Editing a nanobody against a UPF0223 family protein

The target is a small UPF0223 family protein from Lactobacillaceae. The site in question is a helical surface and the short strand and loops beside it, with a mix of charged, polar and hydrophobic side chains.

Target sequence: MKKENNNYEYPIDYDWSTEEITNIIKFYNVIEEAYEGGVDKNKLLSAYNDFRKIVPMKMDQNNLSKRFETESGYSIYKVIKAAQGATIEYIKF

Starting nanobody: QVQLVESGGRLVQTGGSLRLSCAASGDTDSINFVGWFRQAPGKEREFVAAILWSSGSKYYADSVAGRFTISRDNAKNTVALQMNSLKPEDTAIYYCAALLRDSTSGKPDYWGQGTQVTVSS

Modelled complex:
């Protein structure tokens, strides 16, 4: 799947601090990289761990993931599941 | 080293439009994203919008989504913020900020000096 014209509008909360927003954007970026050219597994999982610290509740993670997929067509769930089960160091969709 | 210079802030009426510009210079190849933040009197600085340097993907705070558009002119290394349907609540100093790809702090590495936007009723 391809992004339309590369102009997605991704969800950003809310009352997050500047540091939290920066890390969320970095996480969304690595998900995009997985679909658009591939990304290092360890980079992806590190960004995911940072994301989970900012959004610790699974319900909130799921809500953001749904909004992200609505905008981009990219599934955070599938990318993370692939990274967690991968035997190689590179994740590409 | 990256330098950021904002311009375009001024007084406008409620419902009006305004375009801010942020010129980036120096080691711009090291930039991961450029964002706009704002600080109203007596309030903490808050996120407005960001654009990823390589992909052009855009991020907006919910309070400005649908009214503001961030864009990048690759030829000039400038980032613009088009602000439509302005409200008095948008009154603030608007700052351009850059995060580098190798940043370890989780905070933007460089900030501009800010440009004042005032929206009158």
């Amino acid at each position: 799947m391809k992004k339309e014209n590369n102009n997605y509008e991704y969800p950003i909360d809310y009352d997050w601090s500047t540091e939290e927003i920066t890390n969320i954007i970095k996480f969304y970026n690595v998900i995009e990289e997985a679909y658009e050219g591939g990304v290092d597994k360890n980079k992806l999982l590190s960004a995911y761990n940072d994301f989970r610290k900012i959004v610790p509740m699974k319900m909130d993670q799921n809500n953001l993931s749904k909004r992200f997929e609505t905008e981009s067509g990219y599934s955070i769930y599938k990318v993370i599941k692939a990274a967690q089960g991968a035997t190689i160091e590179y994740i590409k969709f | 080293q990256v330098q950021l210079v904002e311009s375009g802030g001024r007084l406008v009426q409620t419902g009006g439009s305004l375009r801010l510009s942020c010129a980036a210079s120096g080691d711009t190849d090291s930039i991961n994203f450029v964002g706009w933040f704002r600080q109203a009197p007596g309030k903490e600085r808050e996120f407005v919008a960001a654009i990823l340097w390589s992909s052009g993907s855009k991020y907006y705070a919910d309070s400005v989504a649908g009214r503001f558009t961030i864009s990048r002119d690759n030829a000039k290394n400038t980032v613009a913020l088009q602000m439509n349907s302005l409200k008095p609540e948008d009154t603030a100093i608007y700052y351009c900020a850059a995060l580098l790809r190798d940043s370890t702090s989780g905070k933007p590495d460089y900030w501009g000096q800010g440009t004042q936007v005032t929206v009158s009723s």

Numbering is sequential along each chain, with no antibody scheme. All structures and binding effects here are computed from modelled interfaces, not measured. Each step is compared with the reference, the best design so far, which begins as the starting nanobody.

Step 1 is S57W in CDR2. The starting binder has no reliable placement on the target, so Ser57 has no known partners. With S57W, the binder is predicted to hold the target less firmly. The placement stays uncertain, leaving no contacts to explain why.

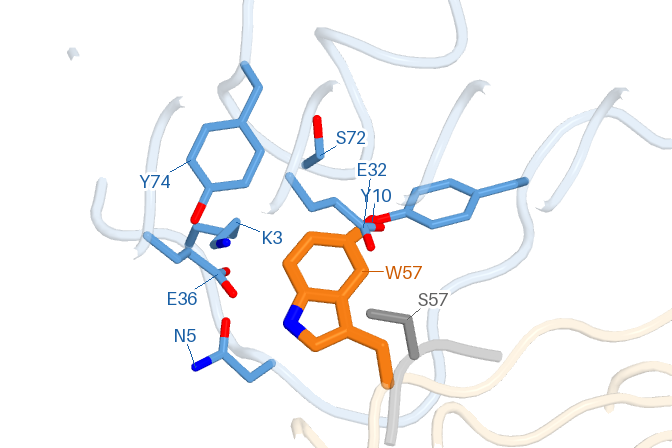
S57W near target Tyr10, Glu32 and Glu36, with the old side chain gray, the new one orange and target residues blue. Throughout, dashed lines are the polar contacts of just the one model drawn; the text goes by what most predictions agree on, which may be fewer bonds.

Step 2 is S54W/G106R/P108M, one edit in CDR2 and two in CDR3, again at positions without known partners. Under these edits, the modelled interface becomes stronger, and this is the new reference. Arg106 packs against target Glu19, forms salt bridges with Glu19 and Asp50, and makes a backbone hydrogen bond to Asn23. Met108 rests on target Thr22, while Trp54 finds no consistent partner. A positive charge between acidic residues is a plausible anchor, though no edit is tested alone.

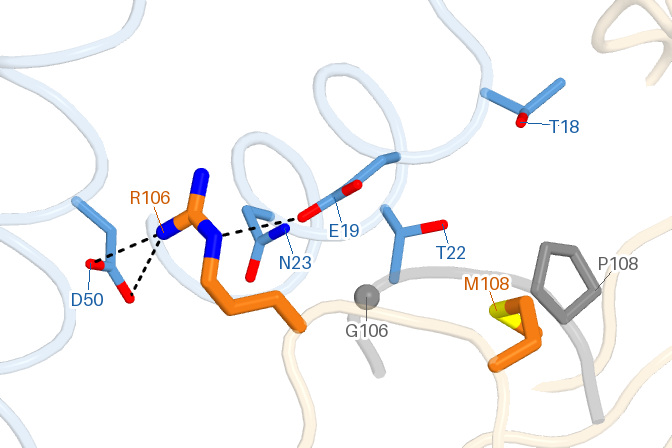
G106R and P108M with target Glu19, Thr22, Asn23 and Asp50.

Step 3 is N32G/L52R/R106P. Binder Asn32 in CDR1 hydrogen bonds to target Asn29, Leu52 in CDR2 packs on that same residue, and Arg106 holds the acidic patch. The calculations indicate that this set disfavors complex formation. The binder no longer settles in a clear position, possibly because it gives up the salt bridges and disturbs the Asn29 contacts at once.

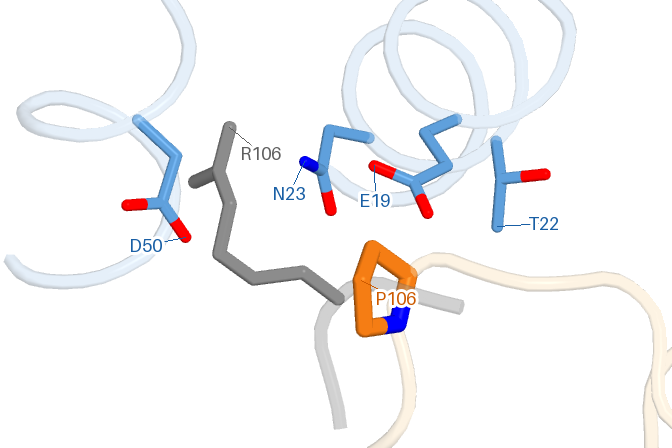
R106P with target Glu19, Thr22, Asn23 and Asp50.

Step 4 is S57Y/S103W. Binder Ser57 hydrogen bonds to target Glu32, and Ser103 in CDR3 only grazes Lys26. The S57Y/S103W form is predicted to grip the target far less tightly. No dependable complex emerges. Either ring could be too bulky for a place that held serine.

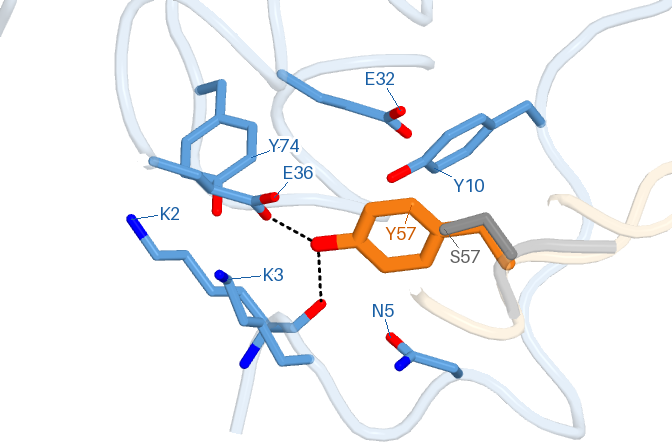
S57Y near target Tyr10, Glu32 and Glu36.

Step 5 is N32I/Y59D/R106L. Besides the Asn29 hydrogen bond and the salt bridges, this involves binder Tyr59 in CDR2, which lies against target Tyr10, Ile12, Ile25 and Tyr28. Given these edits, the binder is expected to bind much worse. Its position becomes uncertain. Burying aspartate in that hydrophobic cluster is probably costly, but the other edits may share the blame.

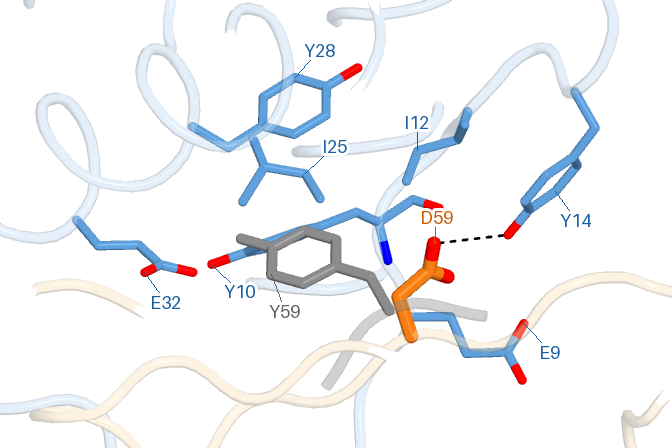
Y59D with target Tyr10, Ile12, Ile25 and Tyr28.

Step 6 is S105R/R106I in CDR3. Binder Ser105 makes a backbone hydrogen bond to target Lys26, next to Arg106 and its salt bridges. Put simply, the pair makes the binder stick less tightly in the model. There is no clear docking. Isoleucine cannot pair with acids, and an arginine one position earlier apparently does not compensate.

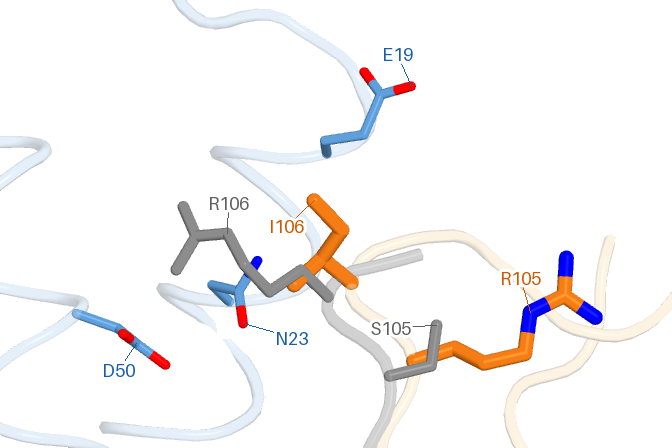
S105R and R106I with target Glu19, Asn23 and Asp50.

Step 7 is Y59H, changing only the tyrosine in the hydrophobic cluster. With Y59H, the binder is predicted to hold the target far less firmly. It loses its defined placement, which suggests that a smaller, more polar ring suits this greasy surface poorly.

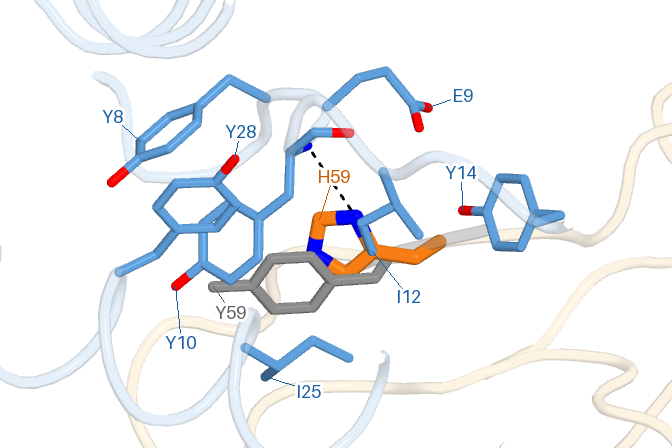
Y59H with target Tyr10, Ile12, Ile25 and Tyr28.

Step 8 is Y59M, at the same tyrosine. Under Y59M, the computed interface becomes far stronger, and the edit joins the reference. Met59 packs on target Tyr10, Ile12 and Ile25, and binder Ser57 now leans on Tyr8. A flexible, nonpolar chain may fit the cluster better than a rigid ring and let CDR2 settle against the strand.

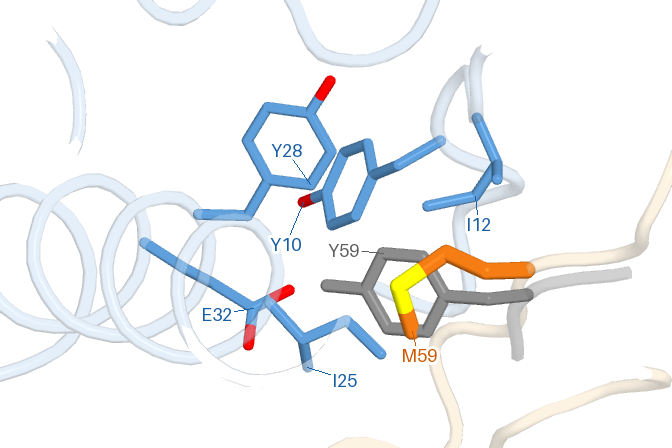
Y59M with target Tyr10, Ile12, Ile25 and Tyr28.

Step 9 is S57A/S105R. Binder Ser57 now packs on target Tyr8 and Tyr10 and hydrogen bonds to Glu32 and the Tyr8 backbone, while Ser105 has its backbone bond to Lys26. The calculations indicate that the pair disfavors complex formation. Arg105 keeps the backbone bond, and Ala57 keeps the packing but neither hydrogen bond. The missing hydroxyl is a likely cause, although nearby contacts also shift and arginine may sit badly beside a lysine.

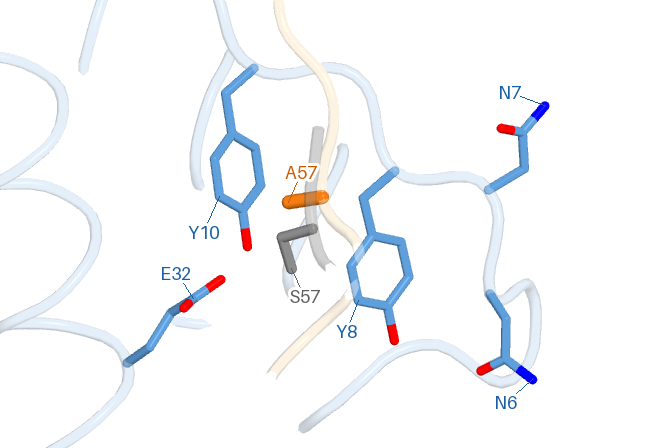
S57A with target Tyr8, Tyr10 and Glu32.

Step 10 is F33L/L52F/S55P. Binder Phe33 in CDR1 covers target Thr22 and Ile25, Leu52 touches Asn29, and Ser55 in CDR2 hydrogen bonds to Glu32. This form is predicted to grip the target less tightly. Phe52 adds packing on Tyr10 and Ile25, and Pro55 makes a main-chain bond with Asn6. However, Leu33 misses Thr22, the bond from position 55 to Glu32 disappears, and framework Phe47 leaves Ile25. The new contacts apparently do not repay those losses.

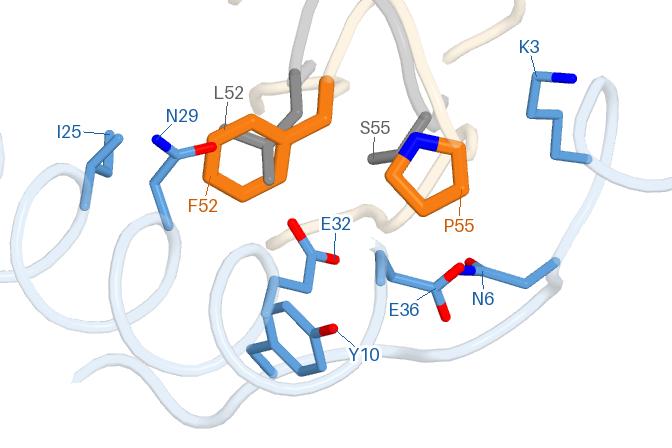
L52F and S55P with target Asn6, Tyr10, Ile25, Asn29 and Glu32.

Step 11 is A50W/G56S in CDR2. Binder Ala50 just brushes target Ile25, and Gly56 does the same at Asn7. Given these edits, the binder is expected to bind far worse. The model cannot place it reliably. Tryptophan may overfill the space near Ile25, or the loop may need the flexibility of glycine.

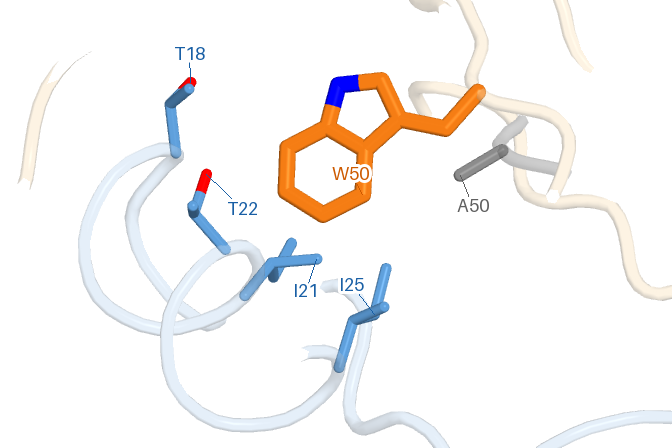
A50W with target Thr18, Ile21, Thr22 and Ile25.

Step 12 is S57P, at the serine bonded to target Glu32 and the Tyr8 backbone. Put simply, S57P makes the binder stick far less tightly in the prediction. Pro57 still packs on Tyr8 and Tyr10 but loses both hydrogen bonds, and binder Phe47 and Leu52 slip off Ile25 and Asn29, respectively. Proline has no hydroxyl or backbone NH and restricts the loop, any of which could matter.

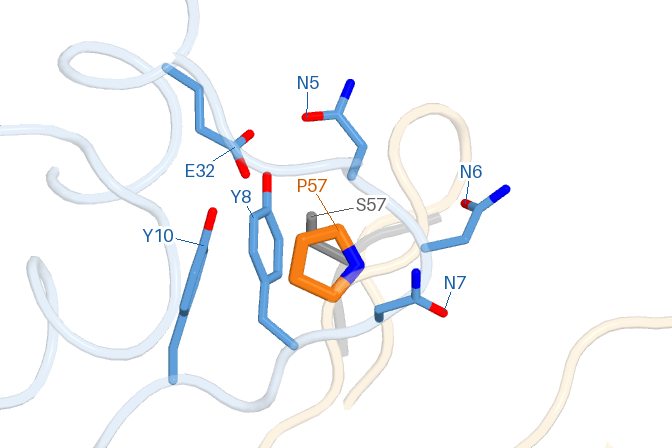
S57P with target Tyr8, Tyr10 and Glu32.

Step 13 is N32V/L99Y. Binder Asn32 by now only skims target Asn29, and Leu99 in CDR3 packs on Thr22 and Lys26. With this pair, the binder is predicted to hold the target more firmly, so both edits carry forward. Val32 packs on Asn29, and Tyr99 keeps the leucine's contacts while adding a hydrogen bond to Lys26, though Ser105 loses its own. Tyrosine can lie along a lysine's carbon chain and also accept a hydrogen bond, but either edit could supply the gain.

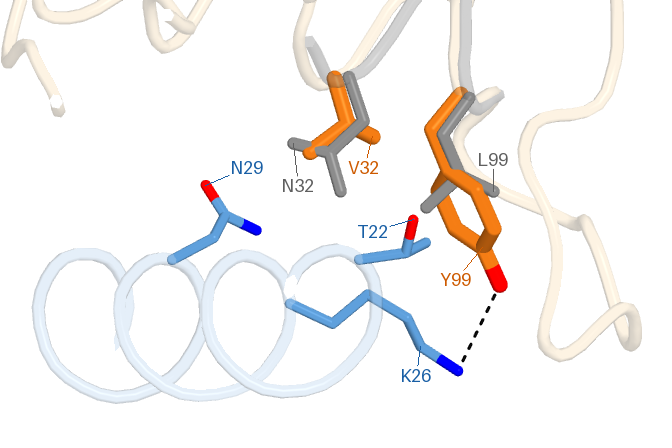
N32V and L99Y with target Thr22, Lys26 and Asn29.

Step 14 is K58I in CDR2, where binder Lys58 pairs backbone to backbone with target Tyr8 and Tyr10. Under K58I, the modelled interface is about as strong as before, and the reference stays. Ile58 preserves the pairing and adds packing on Glu9. The main chain seems to do the work here.

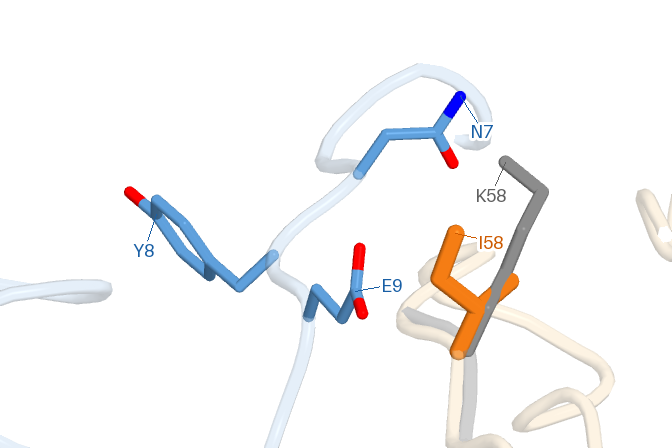
K58I with target Asn7, Tyr8 and Glu9.

Step 15 is M59Y/R106G/K107E. Binder Met59 fills the hydrophobic cluster, now including target Tyr28, Arg106 bridges Glu19 and Asp50, and Lys107 lightly touches Glu19 and Thr22. The calculations indicate that this set strongly disfavors complex formation. Tyr59 reaches the same partners as methionine, but Gly106 has no salt bridges, Glu107 brings a negative charge close to Glu19, and Tyr99 loses its bond to Lys26. Repulsion probably adds to the cost of undoing Y59M and G106R.

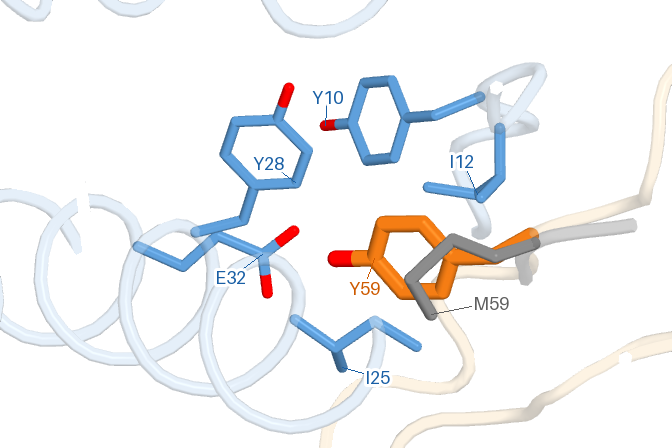
M59Y with target Tyr10, Ile12, Ile25 and Tyr28.

Step 16 is S55M/Y99L/R106H. Binder Ser55 bonds to target Glu32, Tyr99 engages Thr22 and Lys26, and Arg106 occupies the acidic patch. This form is predicted to grip the target about as tightly, so the reference stands. Met55 spreads over Lys3, Asn6, Glu32 and Glu36, with backbone bonds to Asn6. Leu99 retains only packing on Lys26, and His106 keeps contact with Glu19 and Asn23 without salt bridges. Gains around CDR2 may offset losses in CDR3.

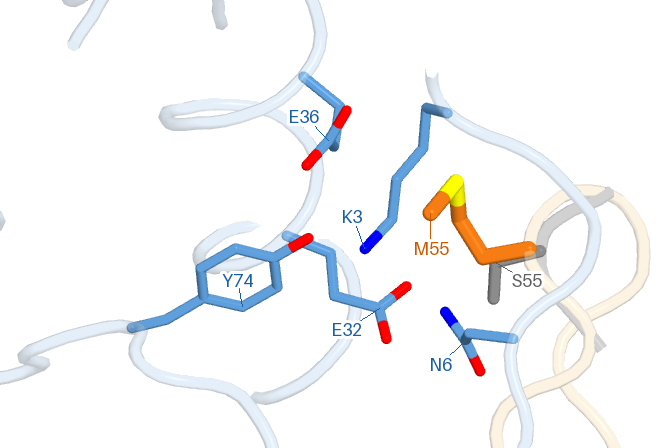
S55M with target Lys3, Asn6, Glu32 and Glu36.

The best design is the one from step 13, carrying N32V/S54W/Y59M/L99Y/G106R/P108M. It has a confidently modelled interface and is predicted to bind far better than the start.

Final nanobody: QVQLVESGGRLVQTGGSLRLSCAASGDTDSIVFVGWFRQAPGKEREFVAAILWWSGSKMYADSVAGRFTISRDNAKNTVALQMNSLKPEDTAIYYCAAYLRDSTSRKMDYWGQGTQVTVSS

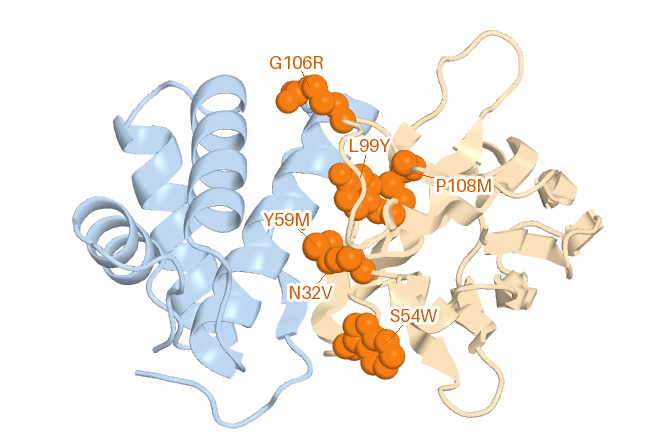
The whole final complex, with the target pale blue, the binder pale orange and side chains that differ from the start as orange spheres.

For this target, the predictions favor a flexible hydrophobic residue at binder position 59, with methionine the best tried against target Tyr10, Ile12, Ile25 and Tyr28. Beside it they favor serine at 57 for hydrogen bonding to Glu32, and a backbone at 58 that pairs with the target strand, whether it carries lysine or isoleucine.

Along the helical face, binder Phe33, Phe37, Phe47 and Met108 provide nonpolar cover, with Val32 and Leu52 on target Asn29 and Tyr99 on Thr22 and Lys26. Arginine at 106 suits target Glu19 and Asp50, although a histidine variant keeps pace when accompanied by other edits.

The predictions argue most directly against histidine at 59 and proline or tryptophan at 57. On the weaker evidence of combined edits, they also discourage aspartate at 59, bulk at 50, an acid at 107, and glycine, proline or aliphatic residues at 106.